# Reshaping a minibinder for an RnfH family protein

The target is an RnfH family protein from Undibacterium.

Target sequence: MDKQFMQRIKIELCYALPNASPVLIPLLVESGTKPQQVMAYLSAPQLNDVQSLLQNHSVWAVFGKKKNADYCLLEGDRLELCRPLIADPMSARRLRAKREHKSGKM

Starting binder sequence: MTIEEFLERFEENGLPYLFVVEISEEEAEEIMEEYGLELDEDYAENEDGWLIRVYEIDGKYYRFLFDADAEDFFNQ

Computed backbone of the complex, before any changes:
Amino acid sequence: MDKQFMQRIKIELCYALPNASPVLIPLLVESGTKPQQVMAYLSAPQLNDVQSLLQNHSVWAVFGKKKNADYCLLEGDRLELCRPLIADPMSARRLRAKREHKSGKM
Amino acid sequence: MTIEEFLERFEENGLPYLFVVEISEEEAEEIMEEYGLELDEDYAENEDGWLIRVYEIDGKYYRFLFDADAEDFFNQ
């Protein structure tokens, strides 16, 4: 089978430090690159930012959909580094149910 | 209102977003169609259990991701 003659793909890396606007970094990476391997293409300040986010358990996503570490990036992907879960889902749903009960039909 | 001022409202209310990204009008329309959303008004849960909303802020479109716990903030 004829392999594509370029081994590089264009992607974007996007992340946000706390309370900051997102940073969007266009990158040209080798085909088959996985999310964490993108770090090899970053400048020192960018690498520090991404390492900090990963130490705080940020999660990889592509176009808002979670991807595991084995995902191979595709041409045009926007790789996003999302913050981890922050609260107990059952507590939020329990509070909502309690509010509805209290306001019940009179 | 700037995007930074908008983000502060979520942080101050103890509801930090998981992620935010500026998107094109075309991507905003695609997301809203996929999930049956209207701009600035509603949210949907994606297959990962994250809540998705699209906002227009200062003439630009943003896609937000939230933890499922944000549902109570959106519903009062």
């Amino acid at each position: 089978m004829d392999k594509q003659f370029m081994q590089r793909i264009k992607i974007e890396l996007c992340y946000a430090l706390p309370n900051a606007s997102p940073v969007l970094i266009p990158l040209l990476v080798e085909s088959g690159t996985k999310p964490q391997q993108v770090m090899a293409y970053l400048s020192a300040p960018q690498l520090n930012d991404v390492q900090s986010l990963l130490q705080n358990h940020s999660v990889w996503a592509v176009f808002g959909k979670k991807k595991n570490a084995d995902y191979c990036l595709l041409e045009g992907d926007r790789l996003e580094l999302c913050r981890p879960l922050i609260a107990d889902p059952m507590s939020a749903r329990r509070l909502r149910a309690k509010r509805e009960h209290k306001s019940g039909k009179m | 209102m700037t995007i930074e001022e908008f983000l502060e409202r979520f942080e101050e209310n103890g509801l930090p977003y998981l992620f935010v990204v500026e998107i094109s009008e075309e991507e905003a329309e695609e997301i809203m169609e996929e999930y049956g959303l209207e701009l600035d008004e509603d949210y949907a849960e994606n297959e990962d259990g994250w809540l998705i909303r699209v906002y227009e802020i200062d003439g630009k479109y943003y896609r937000f991701l939230f933890d499922a716990d944000a549902e109570d903030f959106f519903n009062q």

Every structure and effect described here comes from a computer prediction of the interface, and none has been measured.

## 1. L18W, I23F and D48F

Binder Leu18 pairs its backbone with target Arg83 and rests on Leu85. Binder Ile23 grazes target Arg78, and binder Asp48 hydrogen-bonds to the backbone of target Lys66. Is binding predicted to improve with L18W, I23F and D48F?

No, it is far worse, and no reliable complex emerges. Three bulky rings may be too much to accommodate, though no single swap can be blamed. The starting design remains the current lead.

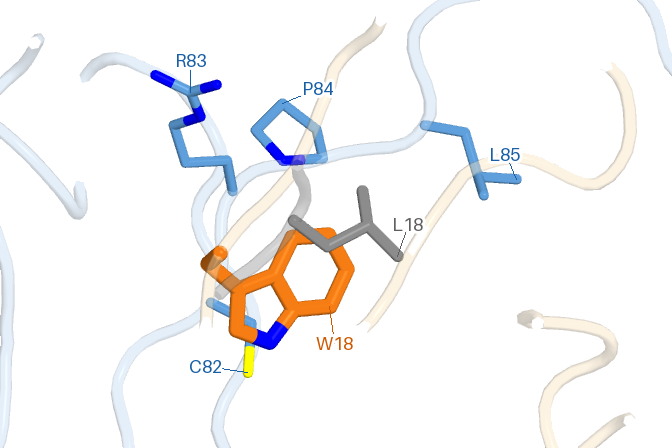
L18W, laid onto the earlier pose, with the old side chain gray, the new one orange, and target Cys82, Arg83, Pro84 and Leu85 blue. Throughout, dashed lines are the polar contacts of just the one model drawn; only those that persist from model to model count as bonds in the text.

## 2. L18I

Now only binder Leu18 changes, beside target Arg83 and Leu85. Would the L18I mutant be expected to bind more weakly than the current lead, or more strongly?

Probably neither, so the lead stays. Isoleucine preserves both the backbone pairing and the packing, which suggests that a similarly sized hydrophobic side chain serves here.

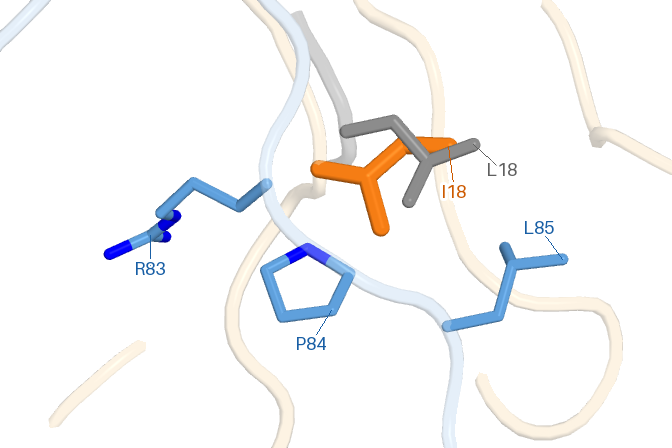
L18I beside target Arg83, Pro84 and Leu85.

## 3. E11D

Glu11, in the binder's first helix, forms a salt bridge with target Arg83. Can you tell whether predicted binding gets worse or better with E11D?

Most likely neither, and the swap is dropped. The shorter aspartate gives up the bridge and only brushes target Asn19 as the binder shifts. The bridge seems dispensable in this design.

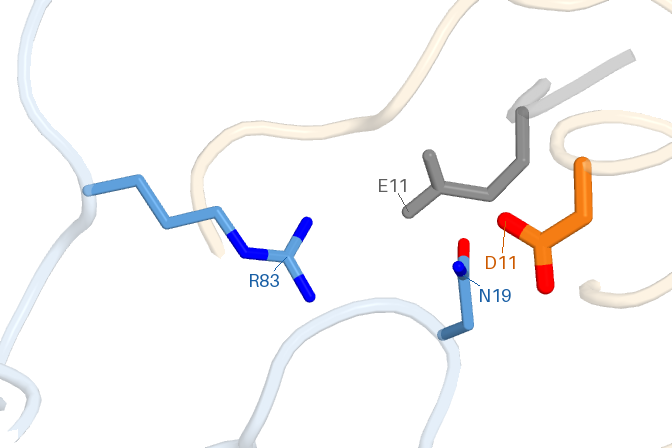
E11D with target Asn19 and Arg83.

## 4. E71Q

Glu71, in the binder's third helix, just reaches target Arg96. Does E71Q leave the predicted affinity intact?

Yes, it does, and the current lead stands. Glutamine finds no lasting partner, so the original charge was probably contributing little.

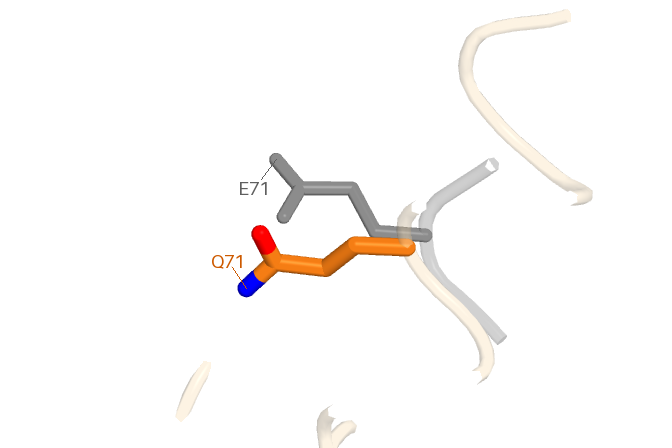
E71Q, with the old binder laid onto the new pose and no target residue near enough to draw.

## 5. E11A, E71K and D72Y

Binder Glu11 bridges to target Arg83, binder Glu71 skims target Arg96, and binder Asp72 has no regular partner. How would you characterise the impact of E11A, E71K and D72Y on the bound state?

The modelled bound state is essentially unaltered, and the swaps are not kept. None of the new residues holds on to the target. Once again, this design appears to manage without the Glu11 bridge.

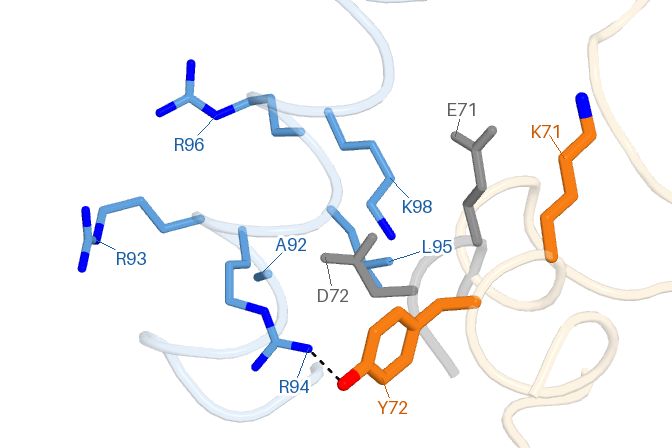
D72Y and E71K with target Ala92, Arg93, Arg94, Leu95, Arg96 and Lys98.

## 6. F19G

Phe19, on the binder's first strand, lies against target Cys14, Tyr15, Glu80, Leu81 and Cys82. Is the binder predicted to bind better with F19G, which removes the side chain?

Yes, better, and this mutant becomes the current lead. Glycine makes no stable contact itself, but the binder resettles, bringing its Glu4 against target Ser21 and its Trp50 against target Cys82. The ring may have been propping the partners apart: touching many residues does not guarantee a good fit.

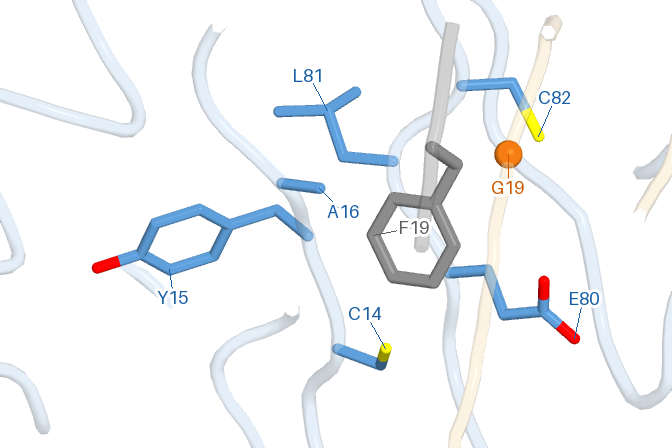
F19G with target Cys14, Tyr15, Ala16, Glu80, Leu81 and Cys82.

## 7. D72E

In the new lead, binder Asp72 lightly touches target Lys102. Would you expect the D72E mutant to bind more weakly or more strongly?

The prediction is roughly equal, so aspartate stays. Glutamate offers the same charge with a longer reach, yet finds no steady partner, which may be why little changes.

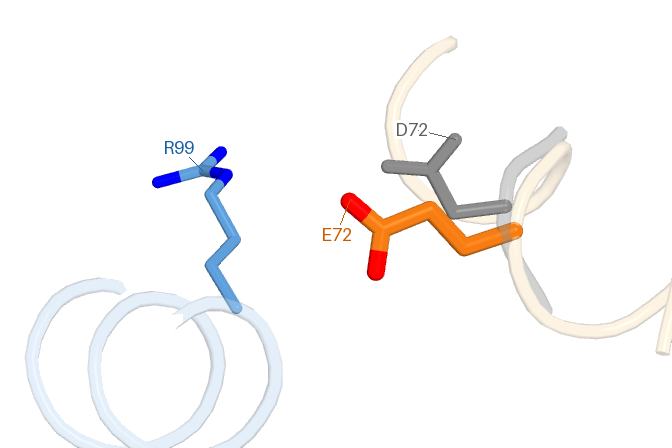
D72E near target Arg99, with the old binder laid onto the new pose.

## 8. W50Q

Trp50, on the binder's third strand, covers target Val59, Ala61, Gly64, Lys66 and Cys82. Does modelled binding get worse or better with W50Q?

Worse, most likely, and tryptophan is retained. Glutamine merely grazes target Gly64 and Leu85, and new contacts elsewhere, including a salt bridge from binder Glu45 to target Arg96, do not compensate. This largely nonpolar patch probably prefers a broad hydrophobic face to a polar amide.

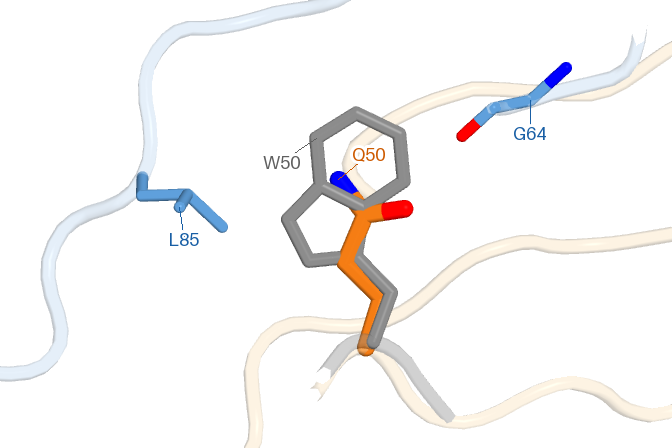
W50Q with target Gly64 and Leu85, the old binder laid onto the new pose.

## 9. L15I, E41T and D72N

Binder loop residues Leu15 and Glu41 have no consistent target contact, while binder Asp72 brushes target Lys102. Do L15I, E41T and D72N leave affinity intact?

No, predicted affinity actually increases, and all three enter the current lead. In a shifted pose, binder Thr41 skims target His101, Lys102 and Ser103, binder Asn72 grazes target Arg96, and binder Phe6 settles against target Lys105. Closer engagement of the target's C-terminal tail may be the reason, but the credit cannot be assigned to one swap.

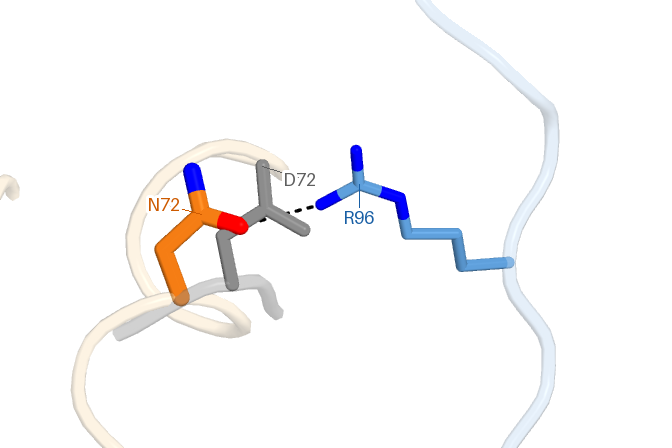
D72N near target Arg96, with the old binder laid onto the new pose.

## 10. T41K

Binder Thr41 now sits at the edge of target His101, Lys102 and Ser103. How does T41K affect the bound state?

The computed bound state is destabilised, so threonine stays. Lysine makes no lasting contact, and binder Phe6 leaves target Lys105. A positive charge plausibly repels this lysine-rich tail.

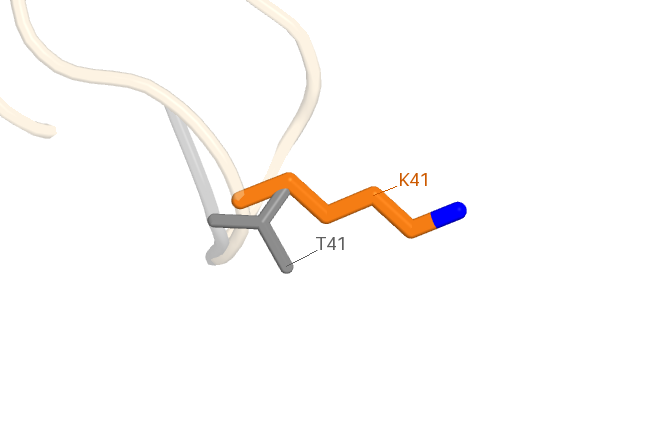
T41K, with the old binder laid onto the new pose and no target residue close enough to show.

## 11. Y17H

Binder Tyr17, in the loop before the first strand, both hydrogen-bonds to target Arg83 and lies against it. Is binding predicted to be better with Y17H?

No, far worse, and the lead is unchanged. Histidine keeps a hydrogen bond but loses the packing. Other contacts go too, including binder Glu11 with target Arg83 and binder Leu18 with target Leu85. The larger tyrosine ring may organise this whole neighbourhood.

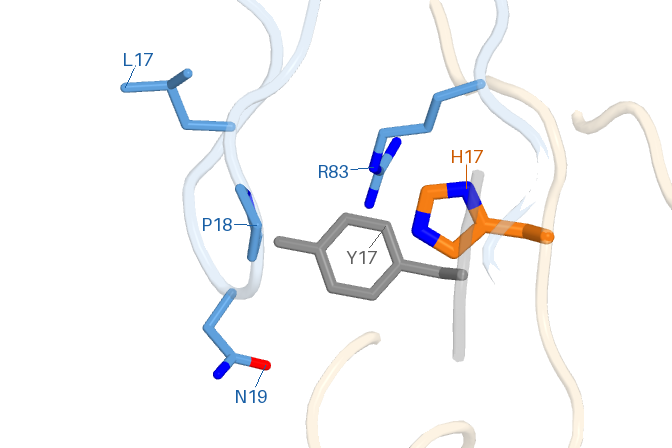
Y17H with target Leu17, Pro18, Asn19 and Arg83.

## 12. Y35M, R63Q and E71L

Arg63, on the binder's fourth strand, forms a salt bridge with target Glu80, close to the like charge of target Arg78. Binder Tyr35 and Glu71 graze target Lys65 and Lys98, respectively. Would the mutant with Y35M, R63Q and E71L bind more weakly or more strongly?

Far more weakly, the prediction suggests, and it is set aside. No dependable pose is found. Losing the salt bridge is a plausible cause, although this mutant cannot separate the swaps.

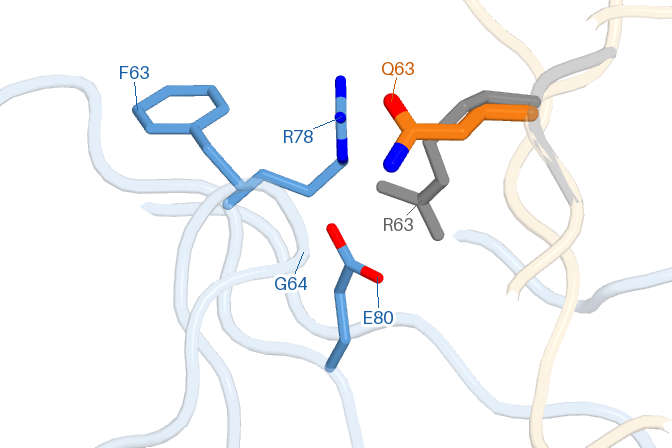
R63Q, laid onto the earlier pose, with target Phe63, Gly64, Arg78 and Glu80.

## 13. R63M

Here binder Arg63 alone changes, removing the charge that faces target Glu80 and Arg78. Can you say whether predicted binding gets worse or better with R63M?

Far worse, most likely, so arginine stays. Again the binder cannot be placed with confidence. Methionine is long but neutral, which suggests that the attraction to target Glu80 outweighs any repulsion from target Arg78.

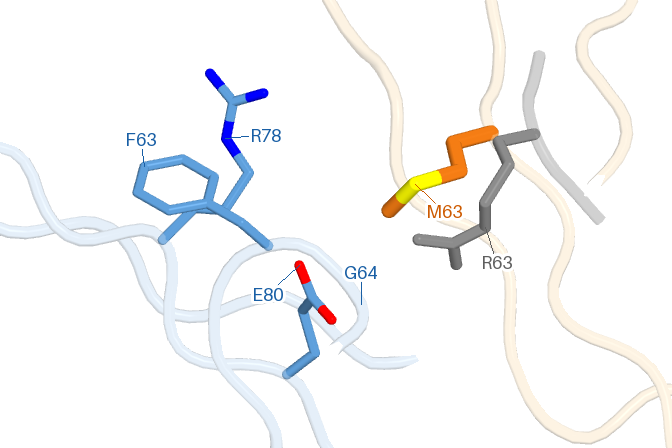
R63M with target Phe63, Gly64, Arg78 and Glu80.

## 14. E27D

Glu27, in the binder's second helix, pairs its charge with target Arg78. Does E27D leave affinity intact?

No, predicted affinity drops, and the swap is discarded. Aspartate still makes the salt bridge, but binder Phe6 loses target Lys105, and binder Arg63 is no longer close to target Arg78. Keeping the bridge with a shorter arm may pull the surroundings out of place.

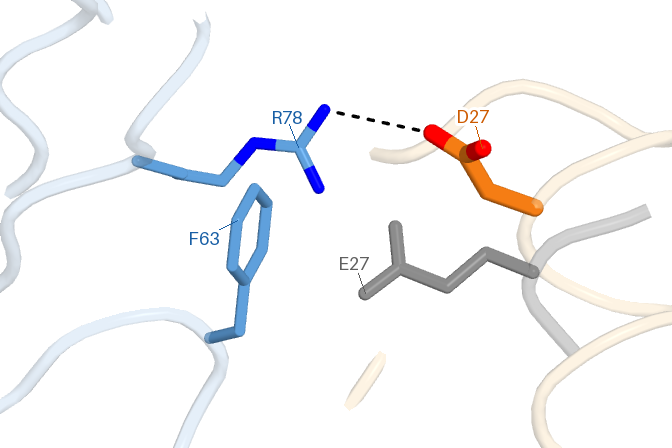
E27D with target Phe63 and Arg78.

## 15. L18V, V20E and E71D

On the binder's first strand, Leu18 meets target Arg83 and Leu85, while Val20 rests on target Pro22. Binder Glu71 just reaches target Lys98. What do L18V, V20E and E71D do to the bound state?

It is greatly destabilised in the model, and the current lead stands. Binder Glu20 forms a salt bridge with target Arg83, while binder Glu11 loses its own. The pose moves, binder Val18 misses target Leu85, and binder Ile3 and Phe6 leave target Ser21 and Lys105. The new bridge may come at the expense of the wider fit, though the swaps are not isolated.

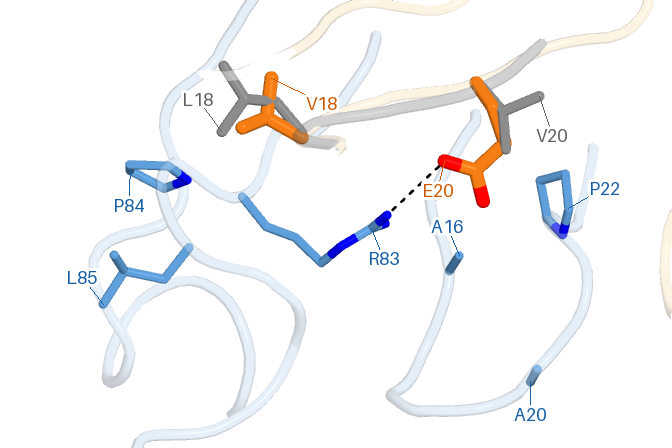
L18V and V20E with target Ala16, Ala20, Pro22, Arg83, Pro84 and Leu85, the old binder laid onto the new pose.

## 16. L37N

Binder Leu37 lies in a loop and has no regular contact with the target. Is the binder expected to bind better with L37N?

No, the prediction is far worse, and leucine is kept. Asparagine has no steady partner either, yet the pose shifts and binder Phe6 parts from target Lys105. Contacts at this position do not explain the loss; perhaps the leucine supports the binder's own fold.

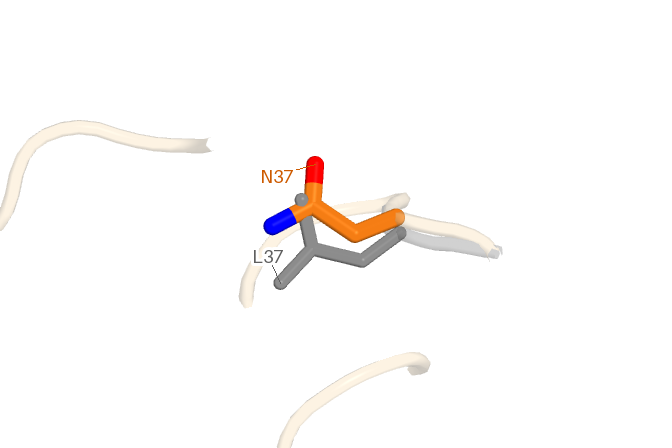
L37N, with the old binder laid onto the new pose and no target residue within drawing range.

## 17. W50F

In the current lead, binder Trp50 covers target Val59, Ala61, Lys66 and Leu85. Would the W50F mutant be predicted to bind more weakly or more strongly?

Probably neither, so the lead holds. Phenylalanine still lies on target Val59 and Lys66, although the binder shifts and its Phe6 loses target Lys105. Set beside the earlier glutamine, this suggests that a hydrophobic ring matters more than its exact size.

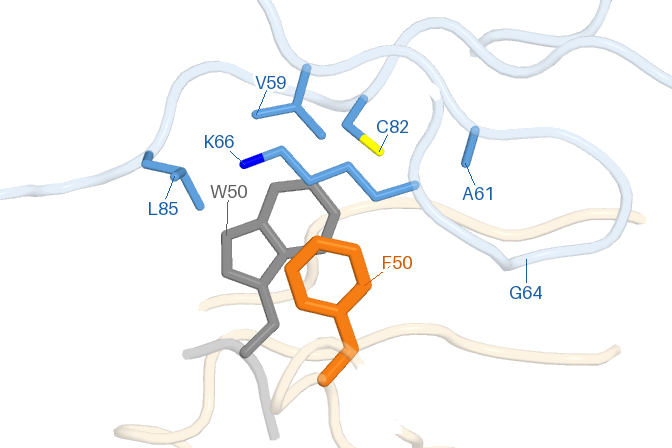
W50F with target Val59, Ala61, Gly64, Lys66, Cys82 and Leu85.

## 18. D67M

Binder Asp67, in the loop after the fourth strand, makes only glancing contact with target Leu85 and Ile86. Does computed binding get worse or better with D67M?

Better, most likely, and this mutant becomes the current lead. Methionine nestles against target Leu85, and binder Val20 gains a backbone hydrogen bond to target Glu80. A flexible nonpolar side chain probably suits this greasy spot better than a carboxylate, which is costly to take out of water.

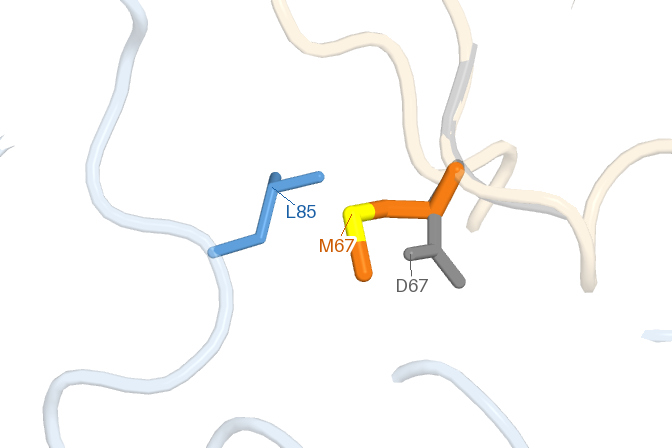
D67M beside target Leu85, with the old binder laid onto the new pose.

## 19. E12K, L18V and F73Y

Binder Leu18 now rests on target Cys82 and Leu85 and pairs its backbone with target Arg83. Binder helix residues Glu12 and Phe73 have no steady target partners. Do E12K, L18V and F73Y leave affinity intact?

No, predicted affinity drops, and none is carried forward. Binder Val18 keeps the backbone pairing but loses the packing, binder Val20 loses its bond to target Glu80, and binder Tyr73 only brushes target Met106. Valine may be too short where isoleucine sufficed, but it is never tested alone.

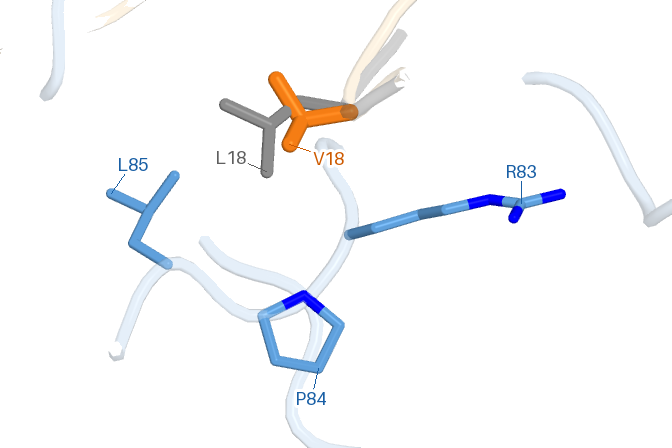
L18V with target Arg83, Pro84 and Leu85, the old binder laid onto the new pose.

## The final design and what this target wants

The best design carries L15I, F19G, E41T, D67M and D72N. It is predicted to bind far better than the start, with a confidently modelled interface.

Final binder sequence: MTIEEFLERFEENGIPYLGVVEISEEEAEEIMEEYGLELDTDYAENEDGWLIRVYEIDGKYYRFLFMADAENFFNQ

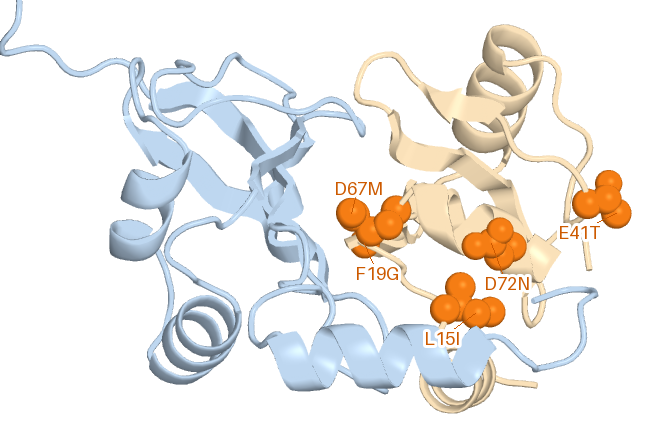
The whole final complex, with the target pale blue, the binder pale orange and the side chains that differ from the start as orange spheres.

The predictions favor a binder whose first strand hydrogen-bonds through its backbone to target Arg83 and Glu80. Along that stretch of the binder, they prefer tyrosine at 17 against target Arg83, leucine or isoleucine at 18 against target Leu85, and glycine over phenylalanine at 19. They also favor well-placed charge pairs: binder Arg63 with target Glu80, and the full reach of binder Glu27 toward target Arg78.

Nonpolar patches do best in the models with nonpolar partners, namely an aromatic ring at binder position 50 over target Val59, and methionine at 67 against target Leu85. The target's basic tail adds further contacts, with its Lys105 meeting binder Phe6 and Asp40. Binder positions 71 and 72 appear tolerant of conservative swaps.

The predictions argue against neutralising binder Arg63, shortening Glu27, or placing histidine at 17, glutamine at 50 or lysine at 41. With less certainty, they disfavor valine at 18. They also favor keeping binder Leu37, even though it makes no steady contact with the target.